# Side-chain changes in a minibinder against ArsD

The surface covered by the binder was a patch of helices, strands and connecting loops on ArsD, the arsenical resistance operon trans-acting repressor from Bacillaceae. Two helices of a 75-residue minibinder lay across it. All structures were computed, and each effect came from comparing modelled interfaces, with nothing measured.

Target sequence: MKKKLLVELFPKYLVQSESTECSPQSGCCDTVSNESDAEMQELKQRLLEKFKDQVIVQIYNYQIHLDLVLTQKKLTSILEERGLRAIASNAEKTIQYATPAVIVNGKLLSLATFPRLEEIYQSINDEIMIST

Starting binder: NNLSKKEKKILRQAAKVALNIAIDELEKKGLKGKEKRKEFIKLMEEYFRDFAKENPEEYKELLKEMLKEFKKYFN

In silico complex, binder last:
């Protein structure tokens, strides 16, 4: 059975308080609100180019309820493992302040900041070497 | 020192999350002066209770760093 490394990308969780941004018309923001998504998609493409079928890259989309719930659970679980139980009980605040985040093969690479591309490459290479 | 460089980096990232949550909670309470500082320390002890039991000296150092960062937001 062929093992692939799961690379999980957690974009910055943006808290919305007002529904209108620049203009109520639909045309002014048809691409602007996707800046974080475009960066994550480019990163995903680069990882797939370099590692091919050795990795699965998942970008969490907080508009999908399941993705939001999984993000909350995964990031709180990681904090609990490090002895931060009281923070973990604040799931909404956890993802607000803990994102962006990167998990490689179930291991936290970065929290509350986006790592350099070289750090992600090295983490993936290290995990591949362990599994072989 | 028993924590690796990578583990210390992650610990500091987690401390930043805790700091931001604590600042949010303190602002909601409207505390000022000494009461704000006391409540901050109480929150850090709650947030890091399990970590501090396993790593008392590392927690002592971490708390000093977090208090320095907290003072930037405190008045």
């Amino acid at each position: 059975m062929k093992k692939k490394l799961l690379v999980e990308l957690f974009p910055k969780y943006l808290v919305q308080s007002e529904s209108t941004e620049c203009s109520p018309q639909s045309g002014c923001c048809d691409t602007v609100s996707n800046e974080s998504d475009a960066e994550m998609q480019e990163l995903k493409q680069r990882l797939l180019e370099k590692f091919k079928d050795q990795v699965i890259v998942q970008i969490y989309n907080y508009q999908i309820h399941l993705d939001l719930v999984l993000t909350q659970k995964k990031l709180t679980s990681i904090l609990e493992e490090r002895g931060l139980r009281a923070i973990a009980s604040n799931a909404e605040k956890t993802i607000q302040y803990a994102t962006p985040a990167v998990i490689v093969n179930g291991k936290l690479l970065s929290l509350a900041t986006f790592p350099r591309l070289e750090e992600i490459y090295q983490s993936i290479n290290d995990e591949i070497m362990i599994s072989t | 020192n028993n924590l690796s460089k990578k583990e210390k980096k992650i610990l500091r990232q987690a401390a930043k999350v805790a700091l931001n949550i604590a600042i949010d909670e303190l602002e909601k309470k409207g505390l000022k002066g000494k009461e704000k500082r006391k409540e901050f320390i109480k929150l850090m002890e709650e947030y890091f209770r399990d970590f501090a039991k396993e790593n008392p000296e590392e927690y002592k150092e971490l708390l000093k760093e977090m208090l320095k960062e907290f003072k930037k937001y405190f008045n």

The binder's first helix ran from K9, paired with target E119, past target L108, L111 and Y97 to D24, paired with target K93. Its second helix covered the target's G83 to I87. Each mutant carried one change to the reference, meaning the best design so far, and was compared with it.

## Along the first helix

K28Q left predicted binding about the same, and the starting design remained the reference. Neither lysine nor glutamine kept a steady contact with the target, so removing the charge apparently mattered little.

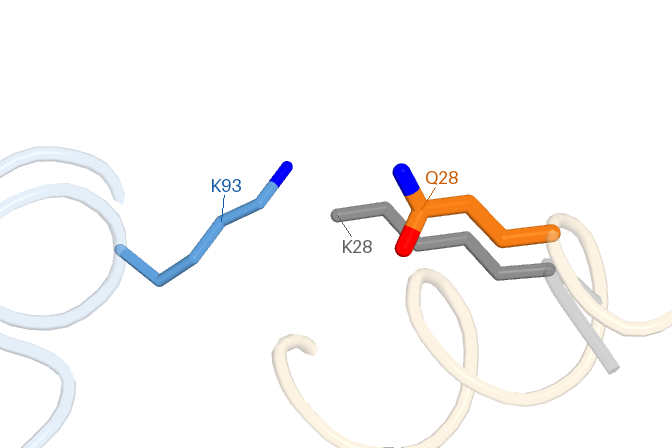
K28Q near target K93, with the old side chain gray, the new one orange and the target's residues blue. The close-ups each come from a single predicted structure, whose polar contacts are dashed; the discussion ignores those that don't recur across predictions.

With I21F, computed binding went up, and this mutant became the reference. Isoleucine had rested against target K93 and Y97, while phenylalanine also reached I87, N90 and T94. Binder Q13 gained target T113, although A18 lost target I87 and Y47 lost target A86. The broad, flat ring probably filled the space between these target residues more completely.

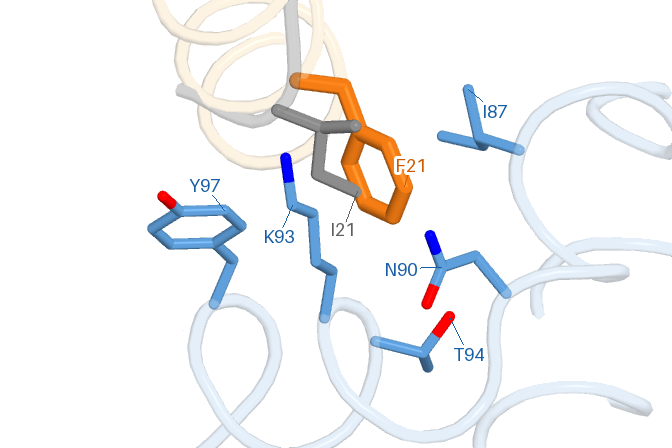
I21F with target I87, N90, K93, T94 and Y97.

I10K made predicted binding much weaker. The isoleucine had lain against target R82 and L108, whereas the lysine mutant could not be placed reliably on the target. A positive charge beside an arginine and a leucine plausibly brought repulsion while sacrificing hydrophobic contact.

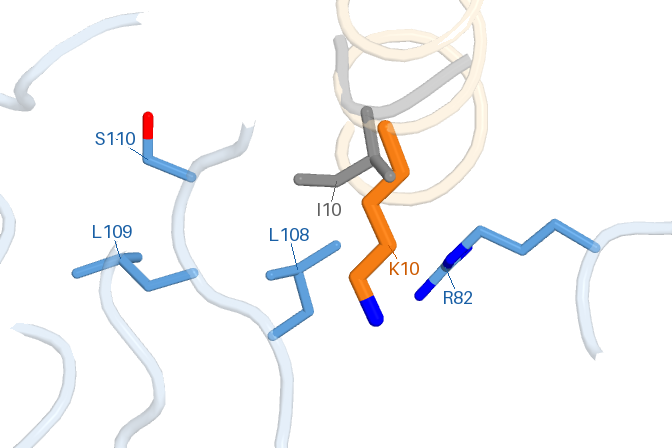
I10K laid onto the earlier design's pose, with target R82, L108, L109 and S110.

Computed binding fell sharply with F21T. Of the phenylalanine's partners, threonine kept only target K93, and binder Q13 lost target T113. This small, polar side chain seemed unable to span the site.

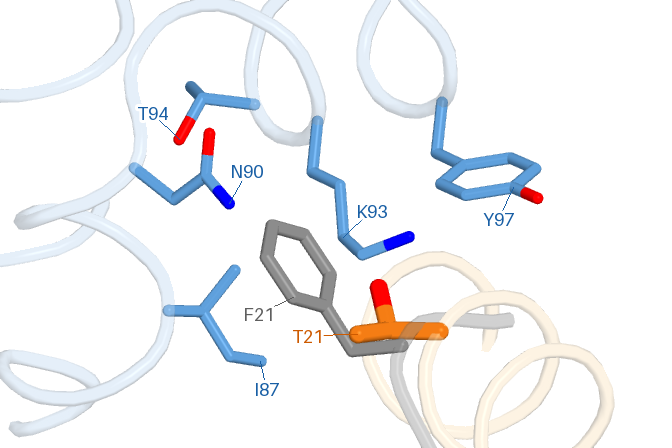
F21T with target I87, N90, K93, T94 and Y97.

F21W also gave far weaker predicted binding. The contacts spanning target I87 to Y97 gave way to an uncertain placement of the binder, and the double ring may have been too bulky. Taken together, the residues tried here suggested a site of limited size, underfilled by threonine and isoleucine and best matched by phenylalanine, which was retained.

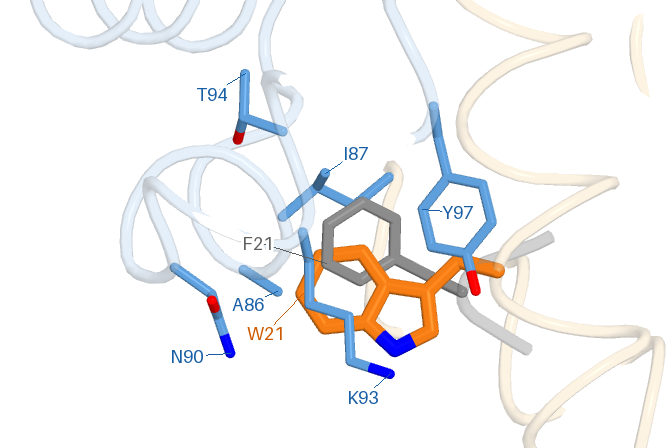
F21W with target A86, I87, N90, K93, T94 and Y97.

## Between the R85 loop and Y97

For D50S, on the binder's second helix, computed binding went down. Serine still touched target G83 but could not replace the aspartate's salt bridge to target R85. Losing that charge pair was the likely cost.

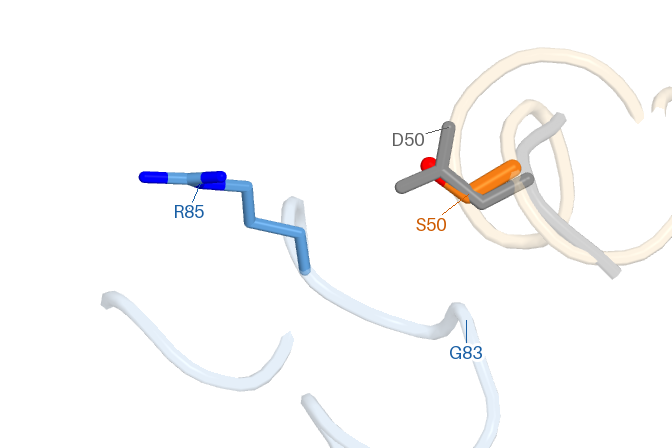
D50S with target G83 and R85.

Predicted binding was much weaker with V17A, on the first helix. Valine had nestled against target Y97, A98 and L111, and the alanine mutant had no dependable position on the target. Trimming the side chain to a methyl group probably left a gap in this hydrophobic cluster.

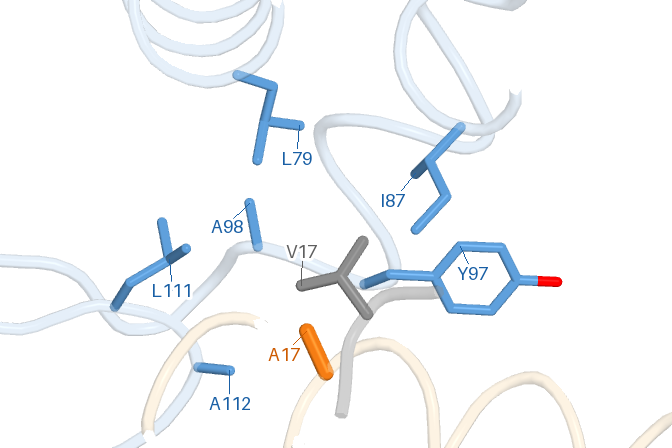
V17A with target L79, I87, Y97, A98, L111 and A112.

N20I sent computed binding steeply down. Asparagine had lain against target Y97, but with isoleucine the arrangement of the complex became uncertain. The contacts did not explain this, since a hydrophobic side chain might have been expected to suit a tyrosine ring.

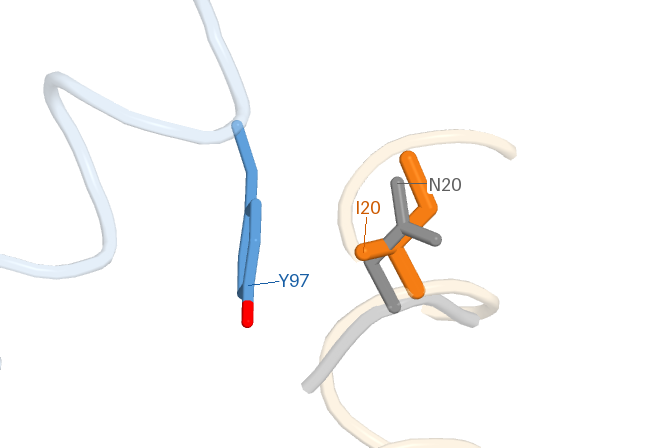
N20I with target Y97.

## Beside I87 and K93

Y47M weakened predicted binding greatly. Methionine touched target I87 just as tyrosine had, yet binder F21 lost target N90 and T94, and binder D50 lost target G83. The rigid ring may have helped seat both helices in a way that a flexible chain could not.

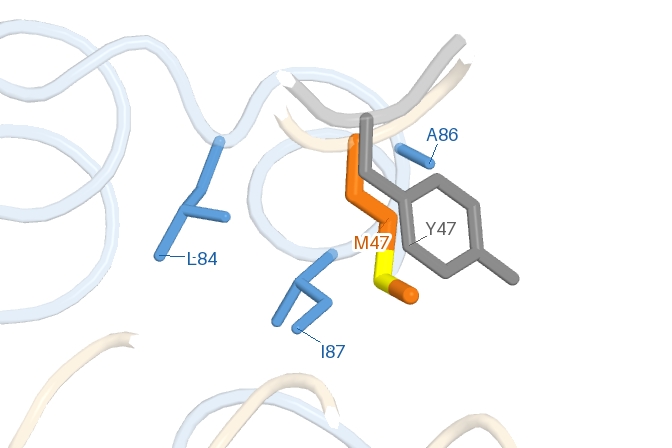
Y47M with target L84, A86 and I87.

A large drop in computed binding likewise followed Y47Q. Where tyrosine had covered target I87, the glutamine mutant yielded no trustworthy placement. Glutamine lacked the ring, and its polar amide was presumably a poor partner for isoleucine as well.

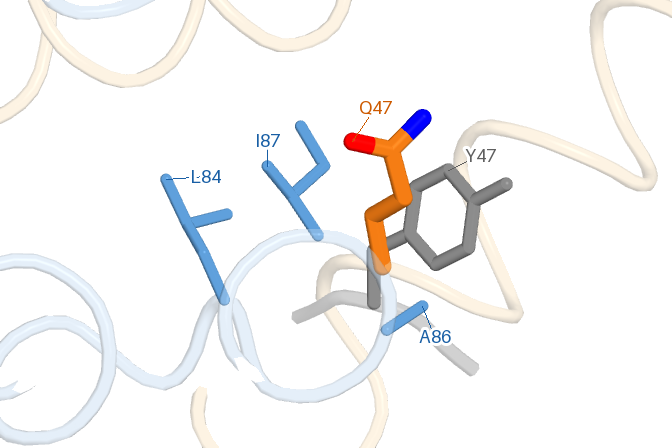
Y47Q with target L84, A86 and I87.

K28E made no appreciable difference to predicted binding and was not adopted. In the reference, now carrying F21, binder K28 sat near the like charge of target K93. Glutamate turned this into a salt bridge, while binder Q13 lost target T113. Since positive, neutral and negative residues all fared similarly, charge at this peripheral position seemed to count for little.

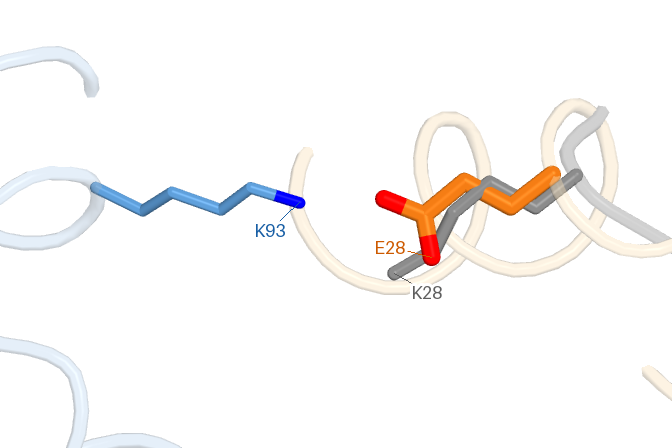
K28E with target K93.

## The G83 loop and the surface around L111

D50E strengthened predicted binding and joined I21F in the reference. Glutamate kept both the contact with target G83 and the salt bridge to target R85, so the partners alone did not account for the gain. Its extra methylene may have let the carboxylate meet the arginine at a better angle, a pairing unavailable to serine.

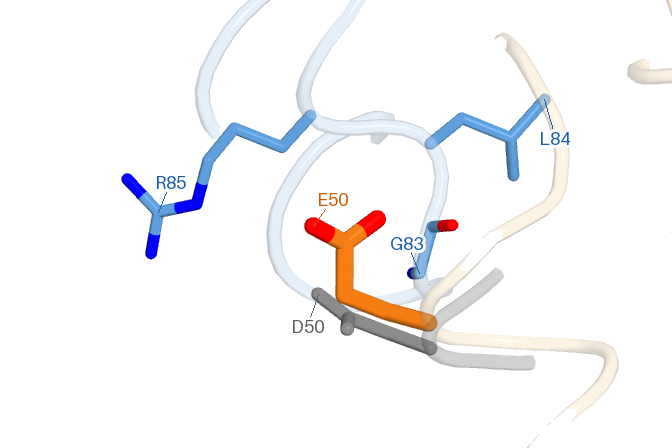
D50E with target G83, L84 and R85.

Computed binding went down with F51I. Phenylalanine had lain against target G83, and its backbone had formed a hydrogen bond with that glycine's backbone. Isoleucine lost both and touched target L84 instead. Glycine leaves the main chain exposed, and a flat ring probably approached it more closely than a branched side chain could.

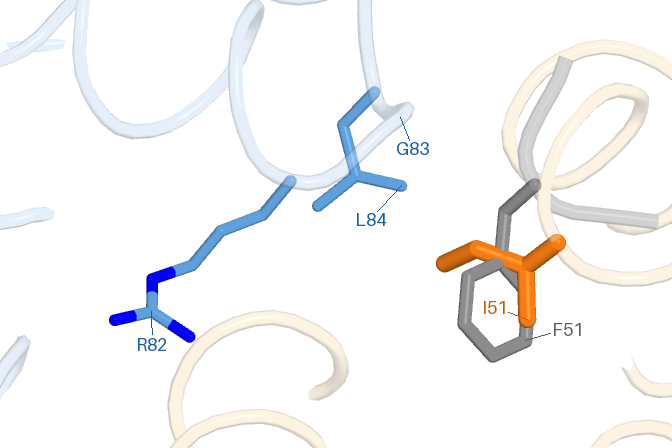
F51I with target R82, G83 and L84.

With A14I, predicted binding was stronger, and the change was carried forward alongside I21F and D50E. Alanine had only grazed target L84 and L111, whereas isoleucine fitted against L79, R82 and L84. Binder I10 gave up its contact with target R82, and binder K28 no longer lay close to target K93. The larger side chain most likely filled a hydrophobic hollow that alanine had left open.

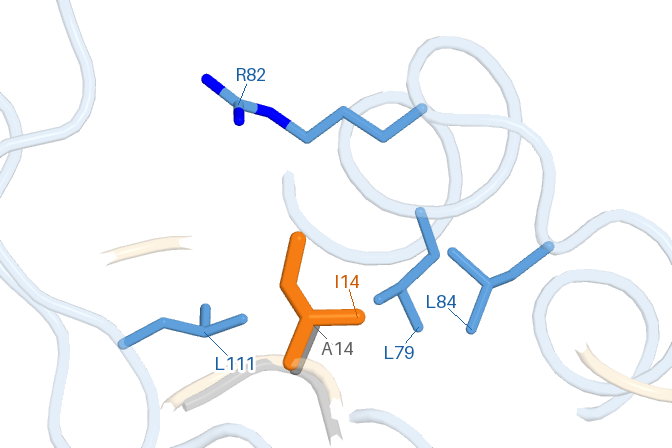
A14I with target L79, R82, L84 and L111.

Computed binding held roughly level with V17I, so the reference kept valine. Isoleucine preserved the contacts with target Y97, A98 and L111 and added A112. Binder I14 also gained target L111, and binder D24 met target Y97 and hydrogen-bonded to it. These additions brought no clear benefit, suggesting that valine already supplied the bulk that alanine lacked.

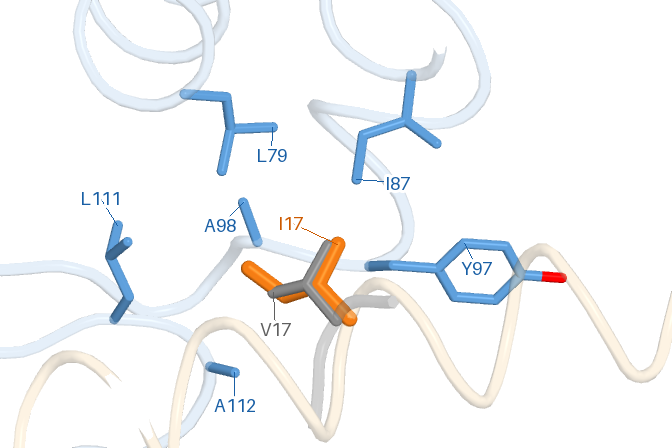
V17I with target L79, I87, Y97, A98, L111 and A112.

I14L lowered computed binding. Leucine kept target R82 and L84 but exchanged L79 for L111. On the second helix, binder E50 lost a hydrogen bond to the backbone of target R85, and binder F51 lost both its contact and its backbone hydrogen bond with target G83. The hollow thus appeared to select for shape as well as size, with isoleucine reaching L79 where neither alanine nor leucine did.

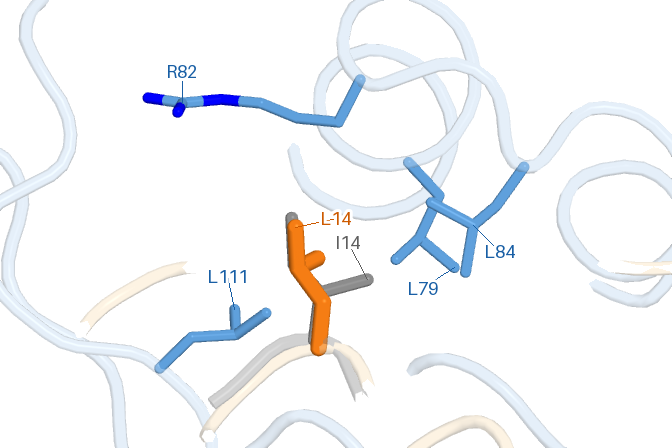
I14L with target L79, R82, L84 and L111.

For Y47L, predicted binding was far weaker. Leucine touched target L84 in place of I87, and the first helix's contacts shifted. Binder V17 gained target L79 and I87, and F21 gained target A86, but I14 lost target L79, and F21 lost target N90 and K93. As with methionine and glutamine, removing the tyrosine ring seemed to unsettle the wider interface.

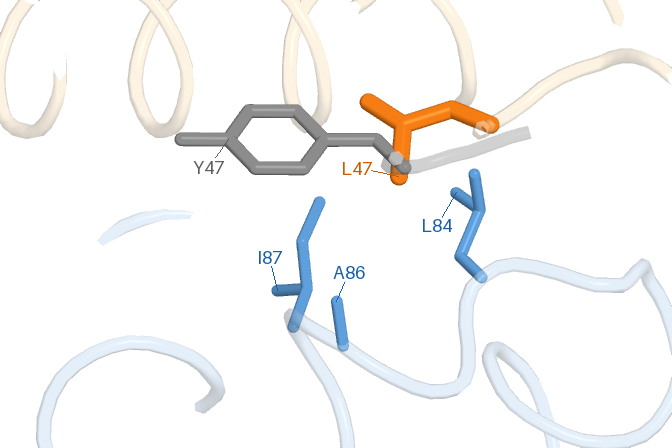
Y47L with target L84, A86 and I87.

## The complex as a whole

The best design overall was A14I+I21F+D50E, whose predicted binding was much stronger than that of the starting binder and whose interface was modelled with confidence.

Final binder: NNLSKKEKKILRQIAKVALNFAIDELEKKGLKGKEKRKEFIKLMEEYFREFAKENPEEYKELLKEMLKEFKKYFN

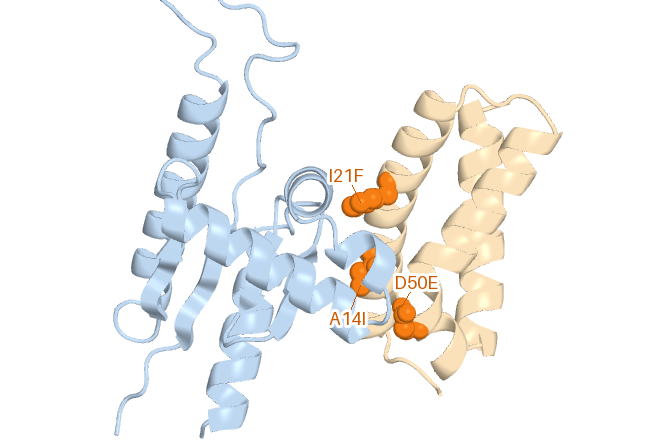
The whole final complex, with the target pale blue, the binder pale orange and the side chains changed by A14I+I21F+D50E as orange spheres.

On this surface of ArsD, the predictions favored a closely fitted hydrophobic stripe along the binder's first helix. It consisted of I10 against target L108, I14 against target L79, R82 and L84, valine or isoleucine at 17 against target Y97, A98 and L111, and F21 between target I87 and Y97. Asparagine was preferred to isoleucine at binder position 20. On the second helix, they favored the rings of Y47 over target I87 and F51 over target G83, with an acid at 50, preferably glutamate, facing target R85.

Other binder contacts were present but untested. E7, K9 and D24 formed salt bridges with target R82, E119 and K93, respectively. Q13 hydrogen-bonded to target S110 and the L111 backbone, K16 did so to the target's A112 backbone, and F48 touched target L84.

The predictions argued against lysine at binder position 10, alanine or leucine at 14, alanine at 17, threonine or tryptophan at 21, serine at 50, and the non-aromatic replacements tried at 47 and 51. They were indifferent to charge at 28, and added contacts alone did not guarantee stronger predicted binding.